# Variants of a minibinder against a JAB domain-containing protein

The target was a JAB domain-containing protein from Sulfolobaceae.

Target sequence: MYELSEIGEDLHEEYGVVPTTDLNYIYIENLEERINNPLVKIGRSNLEYFIIYDEIVNLYLKFLNEIMLNYARKTINSEIEYMNIILRDGSYIILEGDERKVTVPFPKGISTVHTHPGVCLFSYKDLETADSLLSIGYIAVAVMNTDCVSFLYRRGVYTFEDKQTLKELANRIKKSKNINDIISIYNSLTFPEYMRFVIYQL

Starting binder, the first template: SRDDGGRSEAFFRYSIGTEEQLNMVYEFMERFLDLAYANPDATQEELNRLGDDLAAEFQRRGVDISIDVKVLN

Folding the sequences together gives this model.
């Protein structure tokens, strides 16, 4: 599914038209030359390719409920935070570490979450990390506790305009005085292009 | 999630106190992933042996790290 998203956005950027999908293939109309990719077909299907990103997030939410919720429970009891990374072949990493003073680096992946002992909202440092990960091809970055998951995800390329909005958000969160201000900022959050912010209850 | 089968879970545990030690965790994870992808037919036992050997190297270099691999087929 990650490969389909890359194909869709590459074709969108190259030809200036929105490809369609049936979640198995990417379809593009009116090309004079056949694309040399077995996942690409000439024609049209019923869904715009942006739906692939939503499906990746929906599948990740199922994974979070099945696997990472247990680790979120451990975080409540122990103060030890857990991190998950979904790799591009569908394998995954779970990291249990004592993060005292340093930022955890990331391999190239699709999506990531870390567990919080408190609120399931991104800190300003989480937002800076999210910018870095989206810049290297991650689709989704999340934080969770036992009650909810907050997602930042893209439904297309990570544009300069969306990146600037994320940086401004990080600064606003850093300067916030209390939780009510933070909640208000997130409630009013919109992105100009392809980025989305969503909270799911667990 | 993982619809195609042939997937693995890699559980990394580490304890560090310095940025230098964290950089070694990065190096460990990258080297293990390289080993795993270089050996696509490796069994769970073989992947864990590769991981344990690598972890022993990094423990001698001063970082407390371990890995446990589970093939999800």
């Amino acid at each position: 599914m990650y490969e389909l998203s890359e194909i869709g956005e590459d074709l969108h950027e190259e030809y200036g038209v929105v490809p369609t999908t049936d979640l198995n293939y990417i379809y593009i109309e009116n090309l004079e030359e056949r694309i040399n990719n077995p996942l690409v077909k000439i024609g049209r299907s019923n869904l715009e390719y942006f739906i692939i990103y939503d499906e990746i997030v929906n599948l990740y939410l199922k994974f979070l409920n099945e696997i990472m919720l247990n680790y979120a429970r451990k975080t409540i009891n122990s103060e030890i935070e857990y991190m998950n990374i979904i790799l591009r072949d569908g394998s995954y990493i779970i990291l249990e570490g004592d993060e005292r003073k340093v930022t955890v680096p990331f391999p190239k992946g699709i999506s990531t979450v870390h567990t919080h002992p408190g609120v399931c909202l991104f800190s300003y440092k989480d937002l800076e990390t999210a910018d870095s990960l989206l810049s290297i091809g991650y689709i989704a970055v999340a934080v969770m506790n036992t009650d909810c998951v907050s997602f930042l995800y893209r439904r297309g390329v990570y544009t300069f305009e969306d990146k600037q909005t994320l940086k401004e958000l990080a600064n606003r969160i850093k300067k916030s005085k209390n939780i009510n201000d933070i909640i208000s900022i997130y409630n009013s959050l919109t992105f100009p292009e392809y980025m989305r912010f969503v909270i799911y209850q667990l | 999630s993982r619809d195609d089968g042939g997937r693995s879970e890699a559980f990394f545990r580490y304890s560090i106190g310095t940025e230098e030690q964290l950089n070694m965790v990065y190096e460990f994870m990258e080297r293990f992933l390289d080993l795993a992808y270089a050996n696509p037919d490796a069994t769970q036992e073989e992947l864990n042996r590769l991981g344990d050997d690598l972890a022993a190297e990094f423990q001698r270099r001063g970082v407390d790290i371990s890995i446990d691999v589970k093939v999800l087929n």

All structures and binding outcomes described here were predicted by computation, and none was measured.

## F11K, F12Y and Y26F

In the binder's first strand, Phe11 lay against target Tyr71, Ile94 and Glu96, and Phe12 against target Ile93 and Leu95. Tyr26, in its first helix, touched target Val104. With all three replaced, predicted affinity fell sharply, and no reliable complex emerged. Placing charged or polar groups against hydrophobic side chains may have been responsible.

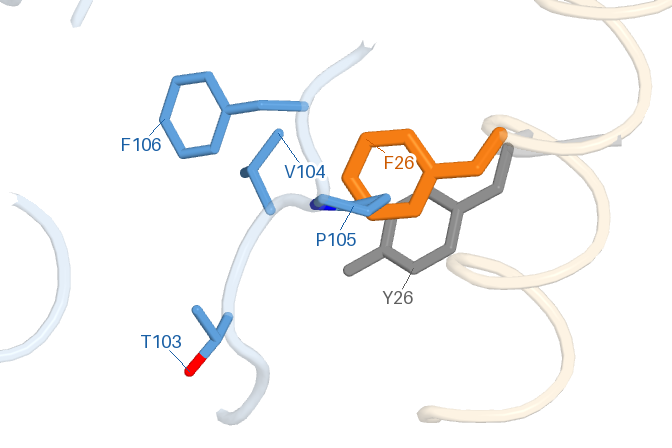
Y26F overlaid on the template's pose near target Val104 and Phe106, with the old side chain gray, the new one orange and target residues blue. The close-ups each come from a single predicted structure, whose polar contacts are dashed; the text goes by what most predictions agree on, which may be fewer bonds.

## A10I and F12I

Binder Ala10 made only backbone hydrogen bonds, to target Tyr92 and Ile94, while Phe12 continued this strand pairing and covered target Ile93 and Leu95. The double isoleucine variant was predicted to bind far more tightly and became the template. Ile10 now met target Ile93 and Ile12 met Leu95, although binder Tyr37 lost its hold on target Asp89. Branching at the beta carbon favors strands, so the pair probably supported the pairing while sharing the hydrophobic surface.

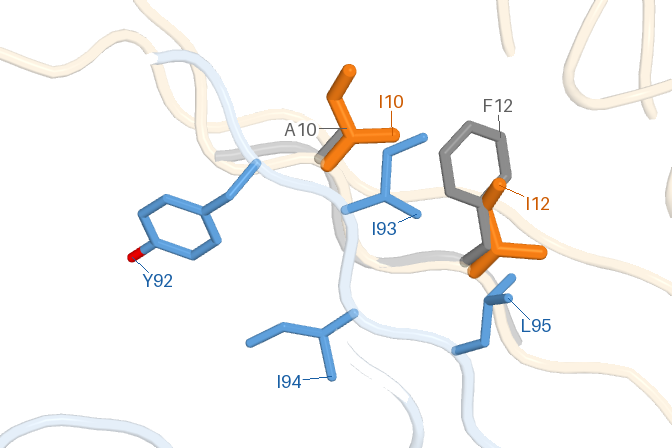
A10I and F12I beside target Tyr92, Ile93, Ile94 and Leu95.

## E9F

Glu9, in the binder's first strand, rested on target Tyr92 and hydrogen-bonded to it. Phenylalanine lowered predicted affinity and was not kept. Its ring reached target Tyr92 and Ile94 but could not form the hydrogen bond. A rigid aromatic group may have fitted too poorly to repay that loss.

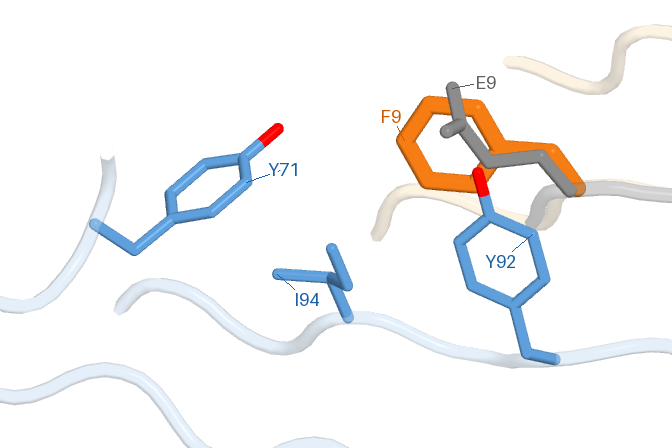
E9F with target Tyr71, Tyr92 and Ile94.

## I10Y, F11W and I16Y

Binder Ile10 touched target Ile93, Phe11 sat among target Tyr71, Tyr82, Ile94 and Glu96, and the loop residue Ile16 grazed target Asp98. Enlarging all three gave much weaker predicted binding, and the template stood. Tyr10 added target Leu87 and Tyr16 bonded to the target backbone at Glu99, but Trp11 lost Glu96, and binder Leu33 left target Ile93. The larger rings may have crowded the interface despite their new contacts.

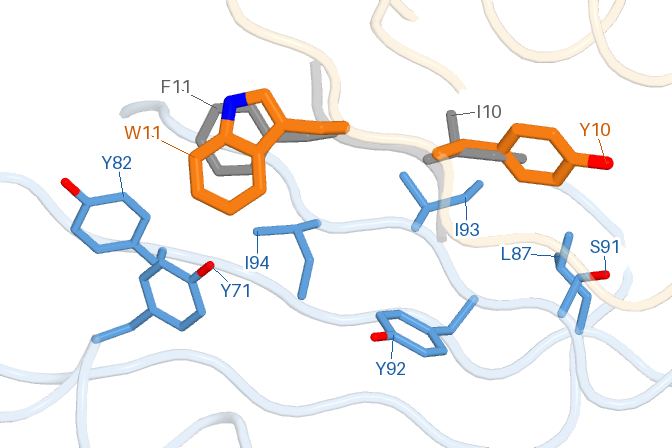
I10Y and F11W among target Tyr71, Tyr82, Leu87, Ile93 and Ile94.

## F11A and I16K

This variant removed the binder's Phe11 ring from its site by target Tyr71 and Tyr82 and replaced Ile16, near target Asp98, with lysine. Predicted affinity fell, so neither edit was retained. Lys16 settled against Asp98, whereas Ala11 only brushed target Ile94. The vacated hydrophobic site probably cost more than the nearby opposite charges returned.

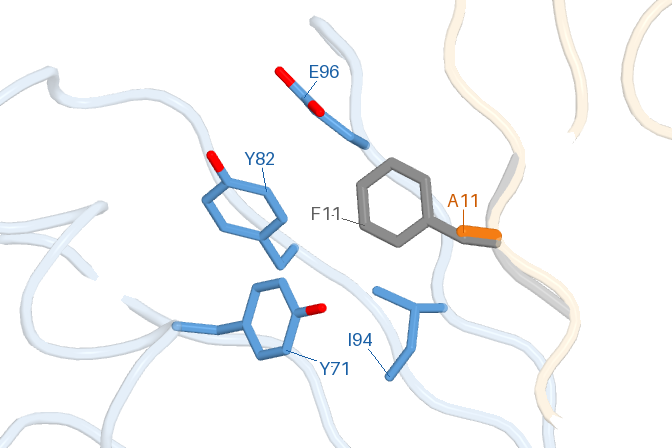
F11A facing target Tyr71, Tyr82, Ile94 and Glu96.

## D4Y, S8T and I10L

Asp4, in the binder's opening loop, had no lasting partner. Ser8 made backbone hydrogen bonds with target Ser91 and Tyr92, and Ile10 leaned on target Ile93. The variant was predicted to bind more weakly and was set aside. Tyr4 reached target Ile56, Leu59, Tyr60 and Ile86, Thr8 and Leu10 preserved the old contacts, and binder Arg7 lost target Gly90. These contacts did not readily explain the decline, though leucine's lower preference for strands may have contributed.

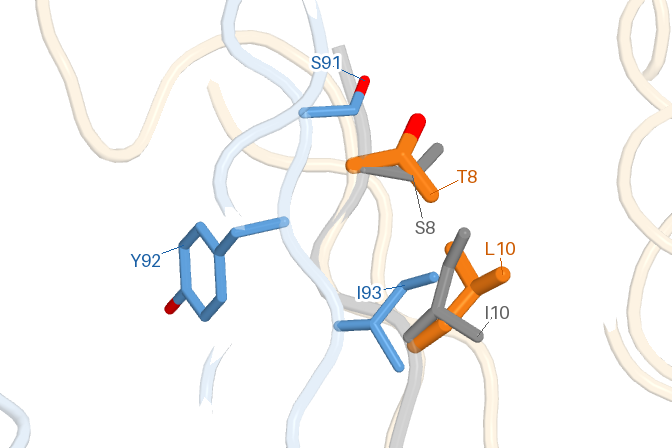
I10L and S8T alongside target Ser91, Tyr92 and Ile93.

## I10R, I12H and L33G

Binder Ile10 and Ile12 covered target Ile93 and Leu95, while the helix residue Leu33 met target Leu87, Ile93 and Pro107. Replacing the three brought a steep fall in predicted affinity, leaving the template unchanged. The variant could not be placed on the target with confidence. A charge, a polar ring and a missing side chain together probably dismantled the hydrophobic cluster.

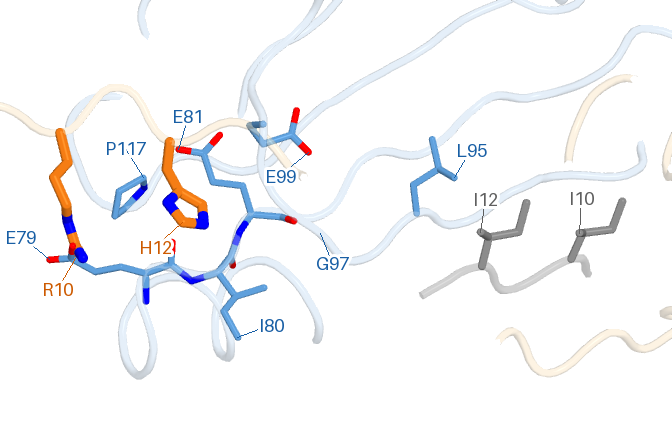
I12H and I10R overlaid on the template's pose, with target residues including Glu81, Leu95 and Gly97.

## R2E and E9R

Two binder charges were reversed: loop residue Arg2, which touched target Glu3, and Glu9, the partner of target Tyr92. Predicted binding was far weaker, and the edits were dropped. No dependable binding geometry remained to inspect. Repulsion from target Glu3 or a poor fit of arginine beside Tyr92 could each have played a part.

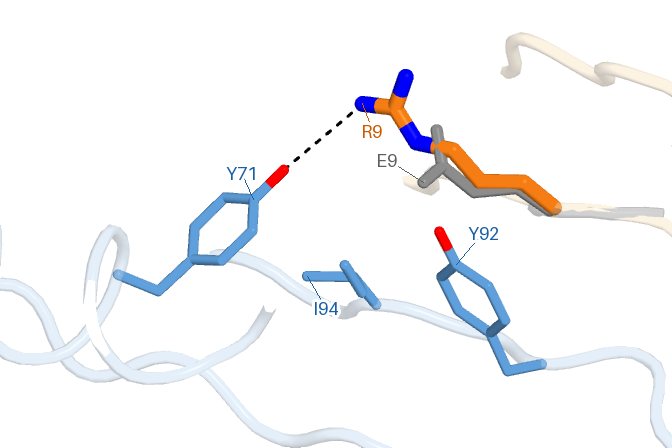
E9R near target Tyr71, Tyr92 and Ile94.

## L22V, Y26F and L33R

Along the binder's first helix, Leu22 touched target Lys101, Tyr26 touched target Val104 and Phe106, and Leu33 touched target Leu87, Ile93 and Pro107. Predicted affinity dropped heavily with these edits, and the template was retained. Val22 met target Val104 and Phe26 spread from Val104 to Pro107, but Arg33 kept only Leu87. A charge in that hydrophobic patch was a likely cause, though it was not tested alone.

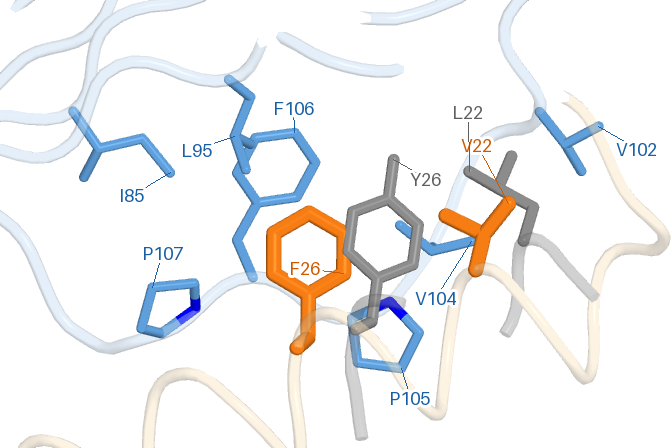
Y26F and L22V with target Val102, Val104, Pro105, Phe106 and Pro107.

## S1K, D3A and S8L

Binder Ser1 and Asp3 made no persistent contacts, and Ser8 held target Ser91 and Tyr92 through backbone hydrogen bonds. Predicted affinity rose, and all three edits entered the template. Leu8 kept those bonds, Ala3 stayed free, and Lys1 just reached target Asp89, to which binder Tyr37 again hydrogen-bonded. A less acidic binder terminus may have suited the surroundings of Asp89, but no single edit could be credited.

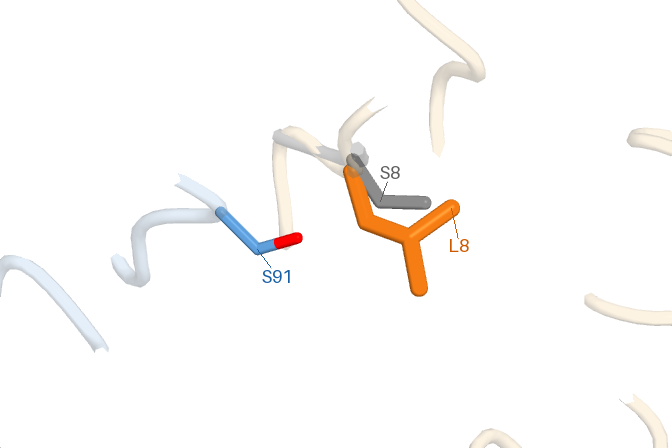
S8L next to target Ser91.

## R7Y, E9W and Y14H

In the binder strand, Arg7 touched target Gly90 and Glu9 bonded to target Tyr92. Tyr14 lay across target Leu95, Glu96 and Gly97 and bonded to the backbone of Asp98. The variant was predicted to bind much more weakly and went no further. Tyr7 added target Asp89, but Trp9 lacked the hydrogen bond, and His14 kept only Gly97 and the backbone pairing with Glu96. Reduced packing at the strand's end plausibly compounded an awkward ring at position 9.

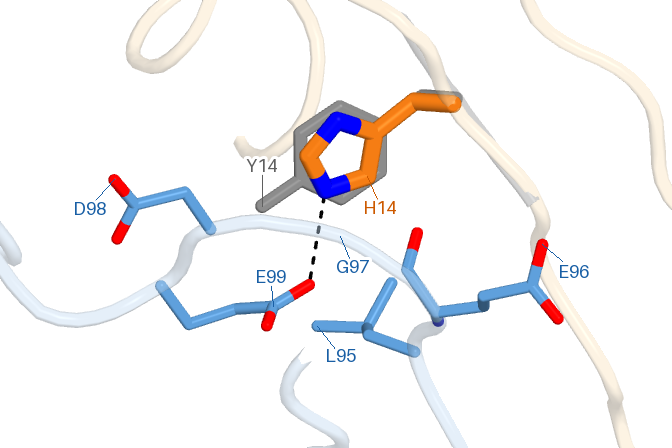
Y14H beside the target segment from Leu95 to Glu99.

## F11M and R13K

Binder Phe11 contacted target Tyr71, Tyr82, Ile94 and Glu96, the last shared with binder Arg13. The two edits left predicted affinity about the same, so the template stayed. Met11 still reached Tyr71 and Ile94, and Lys13 remained on Glu96. Conserving hydrophobic bulk at one position and positive charge at the other apparently sufficed.

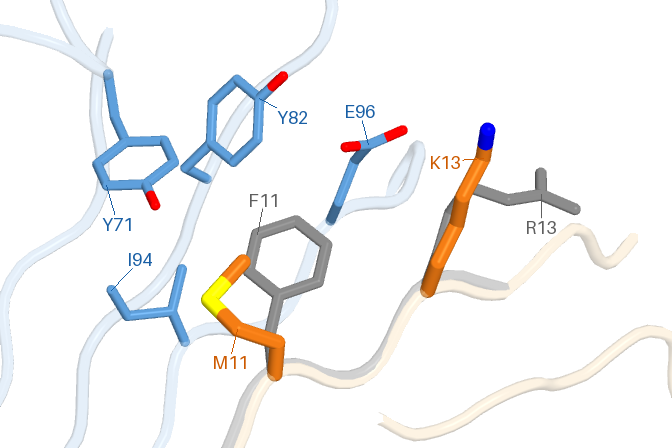
F11M and R13K against target Tyr71, Tyr82, Ile94 and Glu96.

## I10L and F11P

Binder Ile10 lay on target Ile93, with Phe11 on the strand's other face by target Tyr71 and Tyr82. Weaker binding was predicted for this pair of edits, which was not adopted. Leu10 maintained its predecessor's contacts, but Pro11 only skimmed target Ile94 and Glu96. As with alanine, lost packing probably mattered, and proline also tends to distort strands.

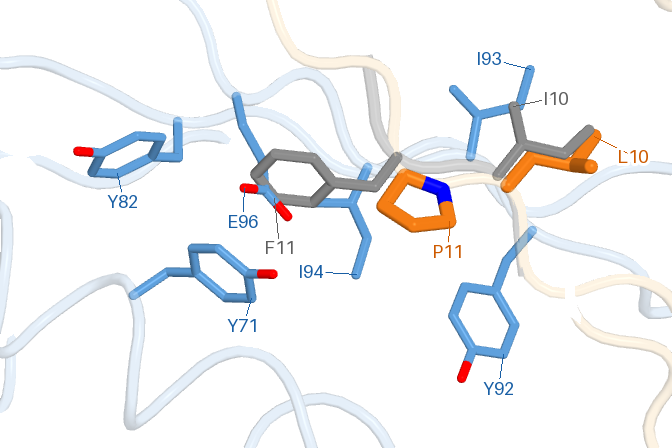
I10L and F11P with target Tyr71, Tyr82, Ile93, Ile94 and Glu96.

## L22G

Leu22, in the binder's first helix, rested against target Lys101. With glycine there, the binder was predicted to bind more tightly, and this variant became the template. Gly22 itself made only glancing contact with target Thr103, Val104 and Pro105. However, binder Tyr14 and Val25 gained target Val104, and binder Ile16 gained target Val102, while Leu33 lost target Ile93. Removing the side chain probably let its neighbors approach the target loop, outweighing glycine's usual cost in a helix.

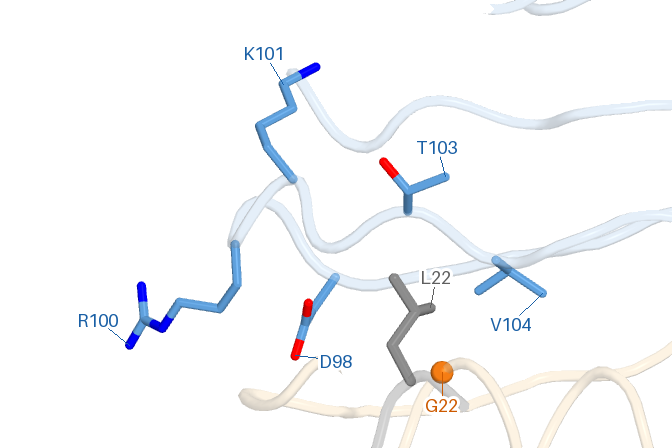
L22G near target Lys101, Thr103 and Val104.

## E9M, S15N and Y26L

Binder Glu9 and the loop residue Ser15 hydrogen-bonded to target Tyr92 and Asp98, respectively, and Tyr26 lay along target Pro105, Phe106 and Pro107. Predicted affinity was essentially unchanged, and the edits were not carried forward. Met9 touched Tyr92 and Ile94, Asn15 disengaged, and Leu26 kept the tyrosine's partners. Binder Phe11 lost target Tyr71, and binder Glu30 and Leu33 lost Pro107. The hydrogen bond at position 9 thus appeared dispensable here, perhaps because flexible methionine packed more easily than a ring.

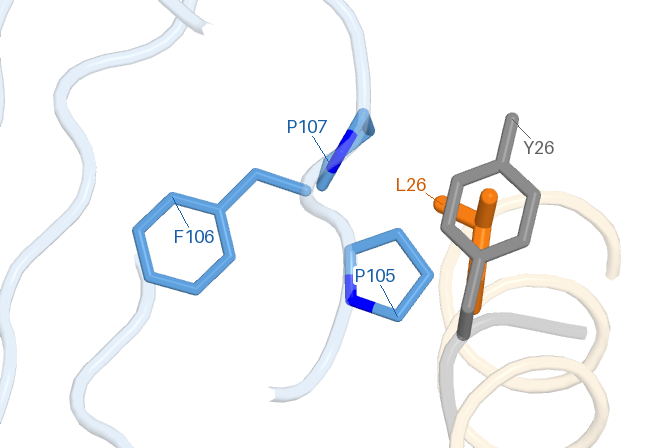
Y26L over target Pro105, Phe106 and Pro107.

## The resulting design and the target's preferences

The best design carried S1K, D3A, S8L, A10I, F12I and L22G, and was predicted to bind far more tightly than the starting binder.

Final sequence: KRADGGRLEIFIRYSIGTEEQGNMVYEFMERFLDLAYANPDATQEELNRLGDDLAAEFQRRGVDISIDVKVLN

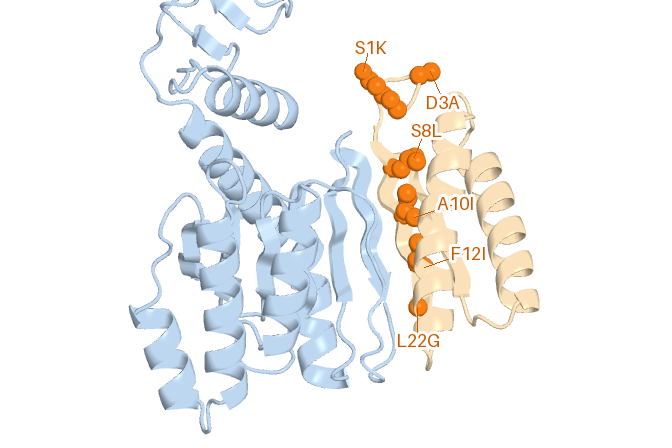
The final complex, with the target pale blue, the binder pale orange and side chains that differ from the start as orange spheres.

The predictions favored a binder strand whose residues 8 to 14 paired with the target backbone from Tyr92 to Glu96. On one face, they favored isoleucines at 10 and 12 over target Ile93 and Leu95, with tyrosine retained at 14. On the other, they favored phenylalanine or methionine at 11, and accepted glutamate or methionine at 9 and arginine or lysine at 13. The binder helix did best with glycine at 22, tyrosine or leucine at 26 against the target's proline-containing loop, and leucine at 33.

The changes to avoid, mostly inferred from combined edits, were charges at binder positions 10, 11 and 33, polar rings at 12, aromatics or arginine at 9, larger rings at 10 and 11, and alanine or proline at 11. Added contacts at the rim did not rescue predicted affinity when this central packing was disturbed.